User: How does a nanobody grip a site where oily helix side chains lie beside acidic groups and a loop's exposed backbone? The target is Camellia sinensis pentatricopeptide repeat-containing protein At5g16640, mitochondrial-like isoform X1.

Target: MEIIVLMVTETNKNVFPDVLTFNTLINAFCKEGMAKEAENVLEFMVQRGVGPVVVTYNTLTDGYCLLGHMDRAIEVFHSMVDKGIEPNILCYNILINGYCKNIKIEEKRP

Starting nanobody: QVQLQESGGGLVQAGGSLRLSCAASGRTSSTKEMGWFRQAPGKEREFVTAIRWSDGSTNYADSVKGRFTISRDNAKNTAYLQMNSLKPEDTAVYYCAGGPFYGVQIPLLYPYWGQGTQVTVSS

Modelled complex:
Amino acid sequence: MEIIVLMVTETNKNVFPDVLTFNTLINAFCKEGMAKEAENVLEFMVQRGVGPVVVTYNTLTDGYCLLGHMDRAIEVFHSMVDKGIEPNILCYNILINGYCKNIKIEEKRP
Amino acid sequence: QVQLQESGGGLVQAGGSLRLSCAASGRTSSTKEMGWFRQAPGKEREFVTAIRWSDGSTNYADSVKGRFTISRDNAKNTAYLQMNSLKPEDTAVYYCAGGPFYGVQIPLLYPYWGQGTQVTVSS
């Protein structure tokens, strides 16, 4: 609840959050089904000059896939590639797994 | 950012040939594989062929094997599609696509697309 407040407090003490701290926060929001909040953290870290890495994007992509929001997961993936961050094998597995799960949902019989 | 530009489409009679080109520019290191998809009116975009930049490995849809040949020119960052023995069912808009994965035939996993070029095969 107060995680962003804690990060601001630590920044004010000249302890600057790094990419690992932001990735941990993104993962925590995703585990609670709060992918929109996780995306806000990504936006915040970029605004503060902390560069996202492949783990950052994989965590968010996986979060959207698990929520059944495949369209947003694909947007995150495309954004990562557009920014020059090279997808790894885990990224591929997340996307394929998410695609397969969402096709099964859409093909569900009435 | 990667930009893809197709050329070479047109009207041809059945049994004829066409050669498509797709030139890539921008941050081409993001594109490990380039290929073509096609979309006939009222149908979903379907995989045609792809080539891996690193070693030239190719993959073809069963419907075009033996008739279509994909190739590359690394110096020009360009892929070519030679289409021979064309049939009316090959009529479609052909889209060049590029992406970071190998052997993927799912359009959503290709971030970069050309504008499309019309190929029409008359009987």
């Amino acid at each position: 609840m107060e995680i962003i407040v804690l990060m601001v407090t630590e920044t004010n003490k000249n302890v600057f959050p790094d990419v690992l701290t932001f990735n941990t926060l993104i993962n925590a929001f995703c585990k609670e089904g709060m992918a929109k909040e996780a995306e806000n953290v990504l936006e915040f870290m970029v605004q503060r000059g902390v560069g996202p890495v492949v783990v950052t994007y994989n965590t968010l992509t996986d979060g959207y896939c698990l929520l059944g929001h495949m369209d947003r997961a694909i947007e995150v993936f495309h954004s990562m590639v557009d920014k020059g961050i090279e997808p790894n094998i885990l990224c591929y597995n997340i996307l394929i797994n998410g695609y397969c799960k969402n096709i099964k949902i859409e093909e569900k019989r009435p | 950012q990667v930009q893809l530009q197709e050329s070479g489409g047109g009207l041809v009679q059945a049994g004829g040939s066409l050669r498509l080109s797709c030139a890539a520019s921008g941050r081409t290191s993001s594109t490990k594989e380039m290929g073509w998809f096609r979309q006939a009116p009222g149908k979903e975009r379907e995989f045609v062929t792809a080539i891996r930049w690193s070693d030239g490995s190719t993959n073809y849809a069963d419907s075009v094997k033996g008739r279509f040949t994909i190739s590359r020119d690394n110096a020009k960052n360009t892929a070519y599609l030679q289409m021979n023995s064309l049939k009316p069912e090959d009529t479609a808009v052909y889209y060049c696509a590029g992406g970071p994965f190998y052997g993927v035939q799912i359009p959503l996993l290709y971030p970069y697309w050309g504008q499309g070029t019309q190929v029409t095969v008359s009987s």

Advisor: It must fit the oily surface while satisfying the polar groups. All structures and outcomes here are computed, not measured. Numbering is sequential along each chain, with no antibody scheme. Edited residues are the binder's, and their partners are the target's.

User: In CDR3, Pro100 rests on Phe77 and Pro87, while Leu108 meets Ile74 and Tyr99 and hydrogen-bonds through its backbone to His78. Should I expect Pro100Asp/Leu108Arg to boost binding?

Advisor: No, expect a steep decline, with no reliable pose. Both edits put charge against oily surface, which is probably costly.

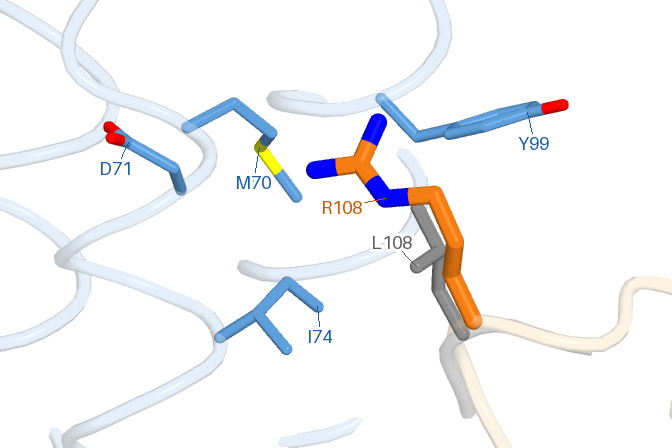
Leu108Arg overlaid on the earlier pose near Ile74 and Tyr99, with the old side chain gray, the new orange and target residues blue. In every panel, a dashed line is a polar contact in that particular model; only those that persist from model to model count as bonds in the text.

User: Ser29 in CDR1 has no steady partner, and Tyr112 in CDR3 touches Val81 and hydrogen-bonds to its backbone. Where does Ser29Tyr/Leu108Thr/Tyr112Arg land relative to the running best?

Advisor: Above it in the predictions, so it carries forward. Tyr29 touches Gly84, Thr108 keeps the Ile74 and His78 contacts and hydrogen-bonds to Tyr99, and Arg112 forms a salt bridge with Asp82. The binder's Gln1 also reaches Asp82's backbone, while its Phe101 loses Leu95. The added polar pairings may explain the gain.

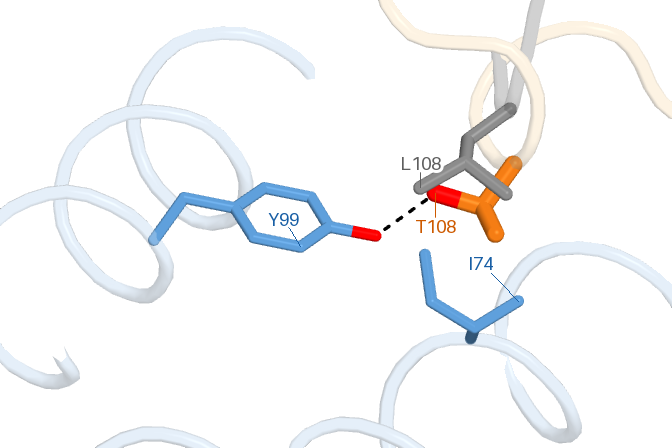
Leu108Thr beside Ile74 and Tyr99.

User: In CDR3, Tyr102 has no steady partner, Leu109 covers Phe77, Tyr92 and Leu95, and Pro111 meets Phe77, His78 and Val81. Is Tyr102His/Leu109Phe/Pro111Leu a gain or a loss?

Advisor: Seemingly a heavy loss, with no convincing placement. Phenylalanine may crowd the helices, and losing proline may loosen the loop.

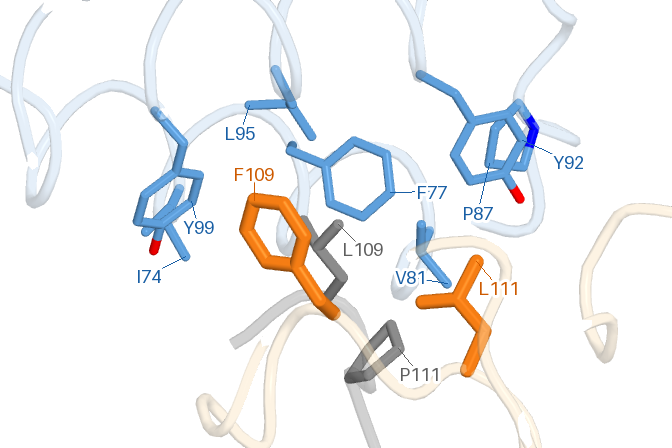
Leu109Phe/Pro111Leu near Phe77, Val81, Tyr92 and Leu95.

User: Tyr29 touches Gly84. In CDR3, Val104 rests on Tyr92 and Gln105 grazes Glu107. With Tyr29Asn/Val104Thr/Gln105Ile, would the binder hold more firmly?

Advisor: Yes, more firmly by prediction, making this the running best. Asn29 only grazes Glu86, Thr104 brushes Tyr92, and Ile105 has no steady partner. These contacts don't explain the gain.

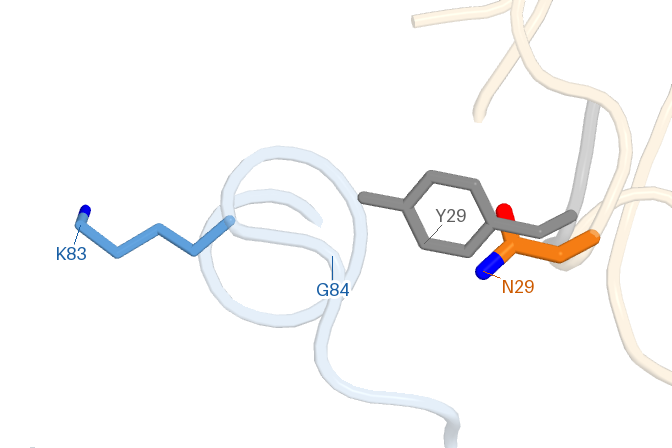
Tyr29Asn near Lys83 and Gly84.

User: Asn29 grazes Glu86, while Phe101 in CDR3 nestles among Phe77, Pro87, Cys91 and Tyr92. Is Asn29Thr/Phe101Ile a help, a hindrance, or neither?

Advisor: A major predicted hindrance, leaving the pose uncertain. Branched isoleucine probably cannot fill the space of a flat ring.

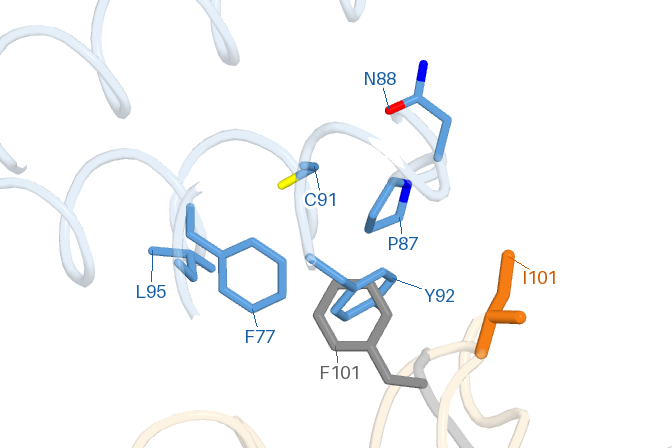
Phe101Ile among Phe77, Pro87, Cys91 and Tyr92.

User: In CDR1, Ser30 brushes Val81 and Lys32 forms a salt bridge with Glu86. Should I expect Asn29Thr/Ser30Met/Lys32Met to boost binding?

Advisor: No, expect a sharp decline and no dependable pose. Methionine approximates lysine's shape without its charge, so the missing salt bridge is a plausible cause.

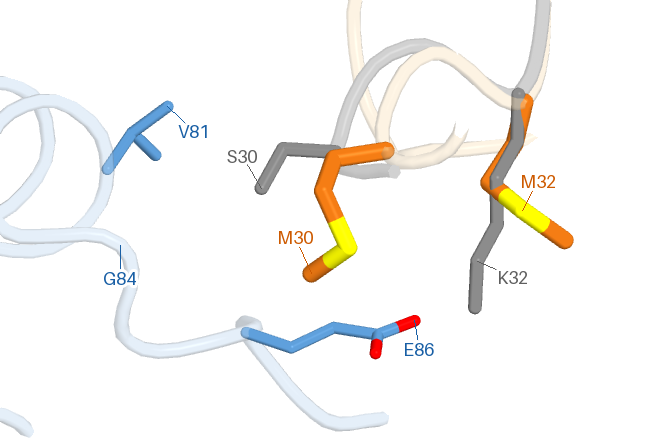
Ser30Met/Lys32Met overlaid on the earlier pose near Val81 and Glu86.

User: Ile106 in CDR3 leans on Tyr99, Thr108 hydrogen-bonds to it, and Pro111 sits against Phe77, His78 and Val81. Where does Ile106Ser/Thr108Asp/Pro111Tyr land?

Advisor: Far below the running best, with no clear modelled arrangement. Serine offers less oily surface, aspartate brings charge beside Ile74, and tyrosine may be too bulky.

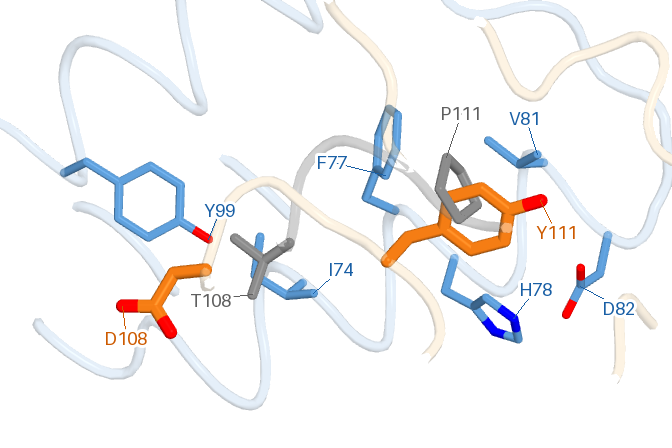
Thr108Asp/Pro111Tyr near Ile74, His78, Val81 and Tyr99.

User: Pro100 and Phe101 share Phe77 and Pro87, and Thr108 touches Ile74. Is Pro100Val/Phe101Leu/Thr108Ile a gain or a loss?

Advisor: Seemingly a large loss, without a trustworthy pose. All the replacements are hydrophobic, so this patch may need particular shapes as well as oiliness.

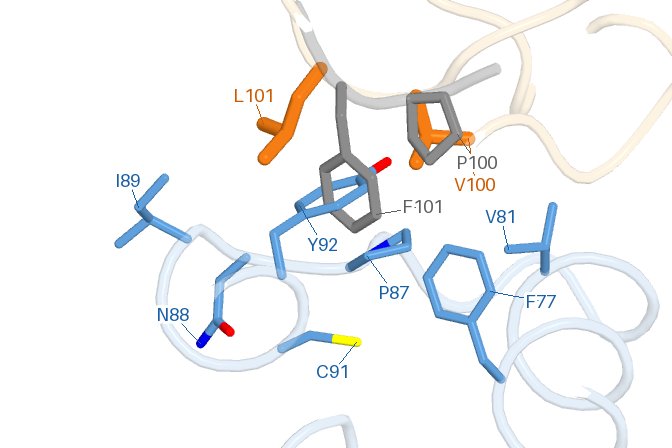
Pro100Val/Phe101Leu near Phe77, Pro87 and Tyr92.

User: Ile106 and Thr108 meet Tyr99, and Leu109 now covers Tyr92 and Leu95. Would Ile106Leu/Thr108Val/Leu109Ile hold more firmly?

Advisor: No, much less firmly by prediction, and its placement is unresolved. Valine mimics threonine's shape but lacks the hydroxyl for Tyr99. The shifted branching at 106 and 109 could also spoil the fit.

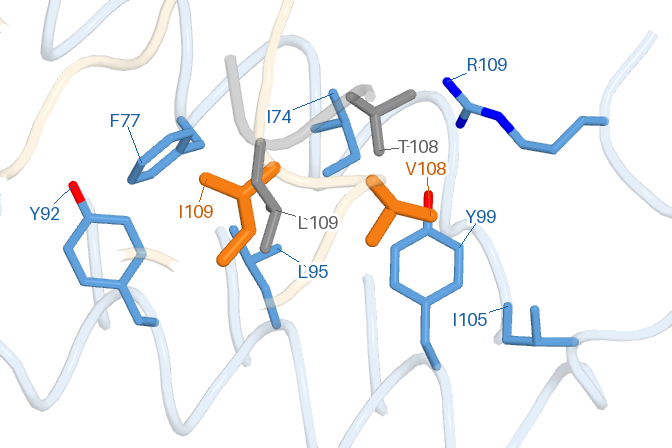
Thr108Val/Leu109Ile near Ile74, Tyr92, Leu95 and Tyr99.

User: With Asn29 grazing Glu86 and Leu109 on Tyr92 and Leu95, what is your verdict on Asn29Ser/Leu109Arg?

Advisor: A severe computed hindrance, with no credible pose. Serine already occupies 29 in the starting design, so suspicion falls on arginine's charge against oily surface.

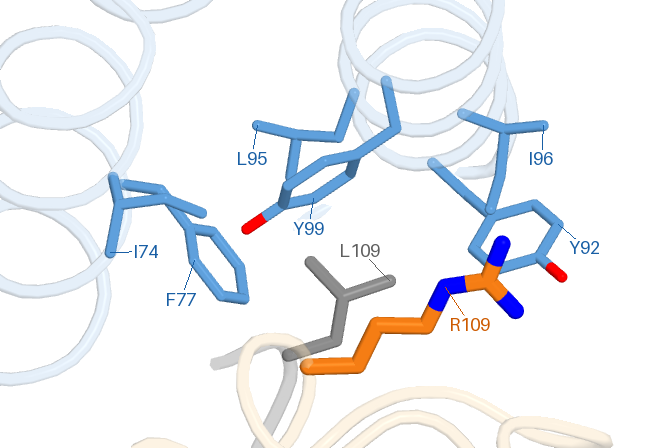
Leu109Arg overlaid on the earlier pose near Tyr92 and Leu95.

User: Pro100 lies against Phe77 and Pro87, and Arg112 pairs with Asp82. Should I expect Pro100Gln/Arg112Gly to boost binding?

Advisor: No, expect a large drop and an uncertain pose. Glycine cannot form the salt bridge, and both edits probably make CDR3 floppier.

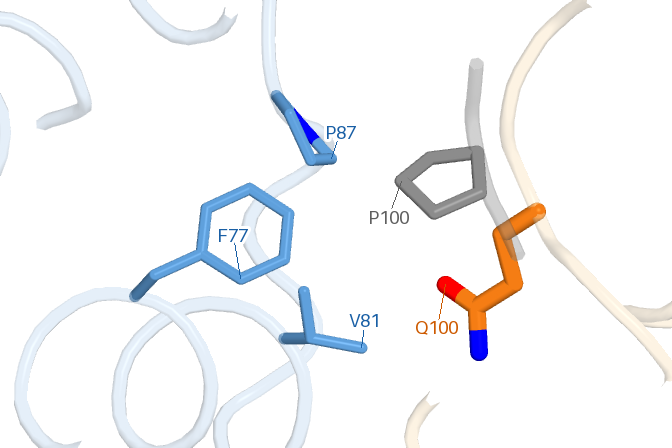
Pro100Gln near Phe77, Val81 and Pro87.

User: Thr108, Leu109 and Pro111 line the helices at Ile74, Leu95 and Val81, respectively. Where does Thr108His/Leu109Ile/Pro111Arg land?

Advisor: Far below the running best in the predictions, with no settled position. Histidine and arginine may be too large for this closely fitted stretch.

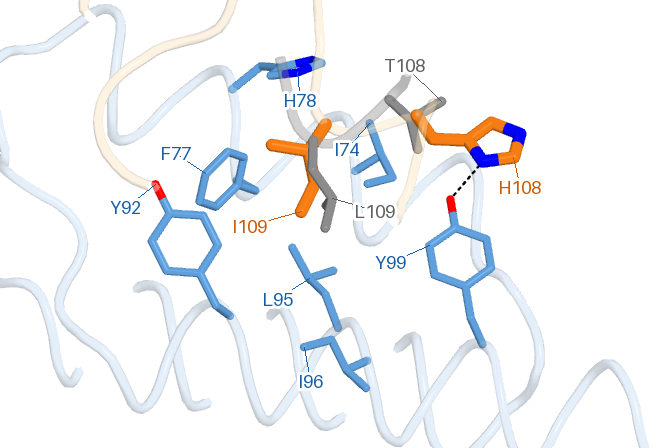
Thr108His/Leu109Ile near Ile74, Tyr92, Leu95 and Tyr99.

User: Phe101 and Pro111 both touch Phe77, while Thr108 bonds to Tyr99. Is Phe101Leu/Thr108Met/Pro111Phe a gain or a loss?

Advisor: Seemingly a substantial loss, with no reliable docking. A ring added at 111 apparently cannot make up for removing the ring at 101, the hydroxyl at 108 and the proline.

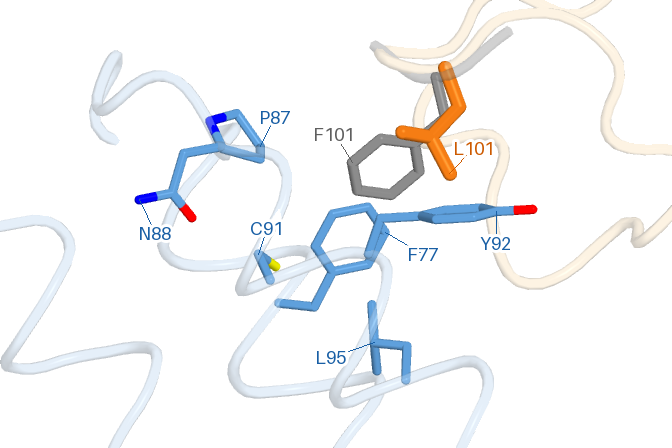
Phe101Leu overlaid on the earlier pose near Phe77, Pro87, Cys91 and Tyr92.

User: Asn29 and Ser30 only skim Glu86 and Val81, respectively. Would Asn29Tyr/Ser30Ala hold more firmly?

Advisor: Yes, more firmly by prediction, and it becomes the running best. Tyr29 lies against Val81 and the loop from Gly84 to Pro87, hydrogen-bonding to the backbone of Val81, Gly84 and Ile85. Ala30 still brushes Val81, and Pro111 loses Phe77. Tyrosine's ring and hydroxyl plausibly suit this exposed loop. In round two it touched only Gly84, so Ala30 or the edits at 104 and 105 may help seat it.

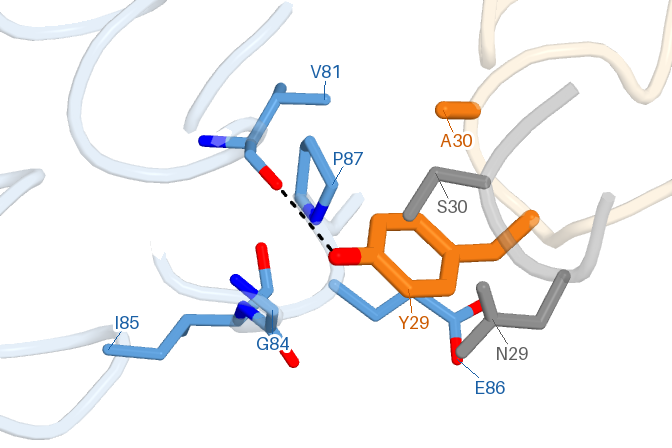
Asn29Tyr/Ser30Ala near Val81, Gly84, Ile85, Glu86 and Pro87.

User: Tyr29 now spans that loop, with Thr108 on Ile74 and Leu109 on Tyr92 and Leu95. Does Tyr29Asn/Thr108Tyr/Leu109Ile help or hinder?

Advisor: It is predicted to hinder badly, leaving no convincing pose. Asn29 is tolerated in round four, so crowding at 108 or altered branching at 109 seems likelier to explain so large a drop.

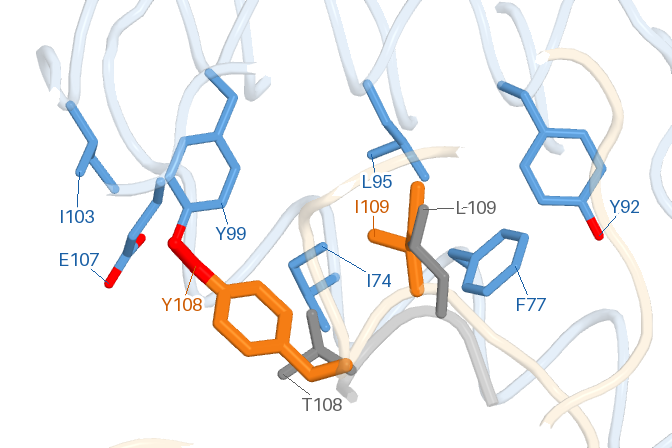
Thr108Tyr/Leu109Ile near Ile74, Tyr92, Leu95 and Tyr99.

User: Tyr29 and Pro111 both touch Val81, and Thr108 bonds to Tyr99. Should I expect Tyr29Ser/Thr108Ile/Pro111Ala to boost binding?

Advisor: No, expect a steep fall, with the placement in doubt. Smaller side chains probably leave Val81 less covered, and isoleucine cannot hydrogen-bond to Tyr99's hydroxyl.

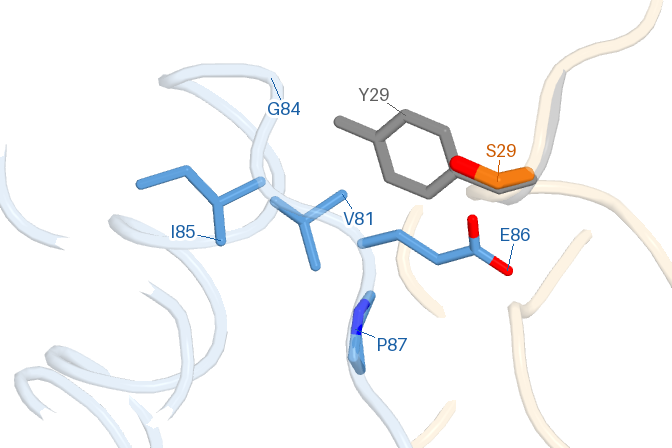
Tyr29Ser overlaid on the earlier pose near Val81, Gly84 and Ile85.

User: Tyr29 and Phe101 both contact Pro87. Where does Tyr29His/Phe101Ser land?

Advisor: Far below the running best by prediction, with no dependable pose. Serine likely leaves a gap among Phe77, Cys91 and Tyr92, and histidine lacks tyrosine's reach.

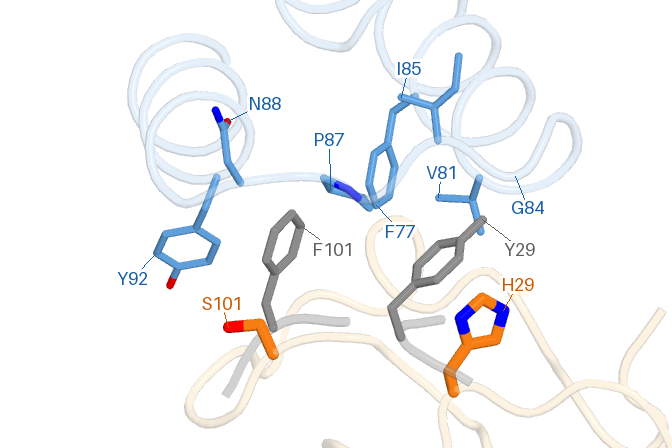
Tyr29His/Phe101Ser overlaid on the earlier pose near Phe77, Gly84, Pro87 and Tyr92.

User: Which design is best overall?

Advisor: Round fourteen's, which carries Ser29Tyr/Ser30Ala/Val104Thr/Gln105Ile/Leu108Thr/Tyr112Arg. It is predicted to bind far better than the start, with a confidently modelled interface.

Final nanobody: QVQLQESGGGLVQAGGSLRLSCAASGRTYATKEMGWFRQAPGKEREFVTAIRWSDGSTNYADSVKGRFTISRDNAKNTAYLQMNSLKPEDTAVYYCAGGPFYGTIIPTLYPRWGQGTQVTVSS

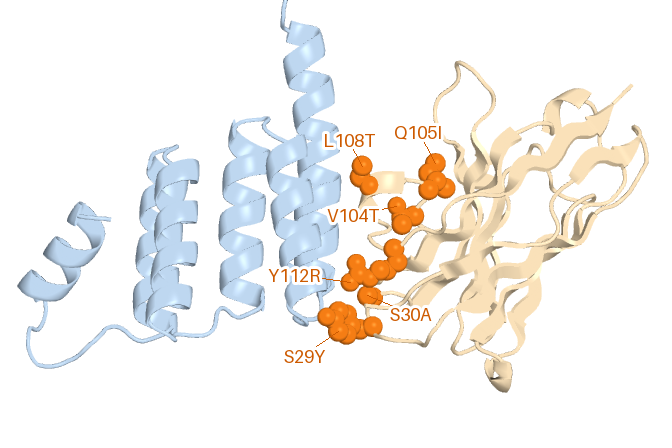
The final complex, with the target pale blue, the binder pale orange and side chains that differ from the start as orange spheres.

User: What does this target want from a binder?

Advisor: The predictions favor a closely fitted hydrophobic CDR3: rigid Pro100 and aromatic Phe101 against the target's Phe77 and Pro87, Ile106 on Tyr99, Leu109 on Tyr92 and Leu95, and Pro111 on Val81. Around it they favor matched polar groups: small, hydroxyl-bearing Thr108 for Tyr99, positive Lys32 and Arg112 for Glu86 and Asp82, and Tyr29 for the backbone around Gly84.

Since edits always come in groups, no position's contribution is isolated. Still, the predictions argue against charge on the oily patch, losing either salt bridge, replacing the prolines or Phe101, and even conservative swaps at Leu109.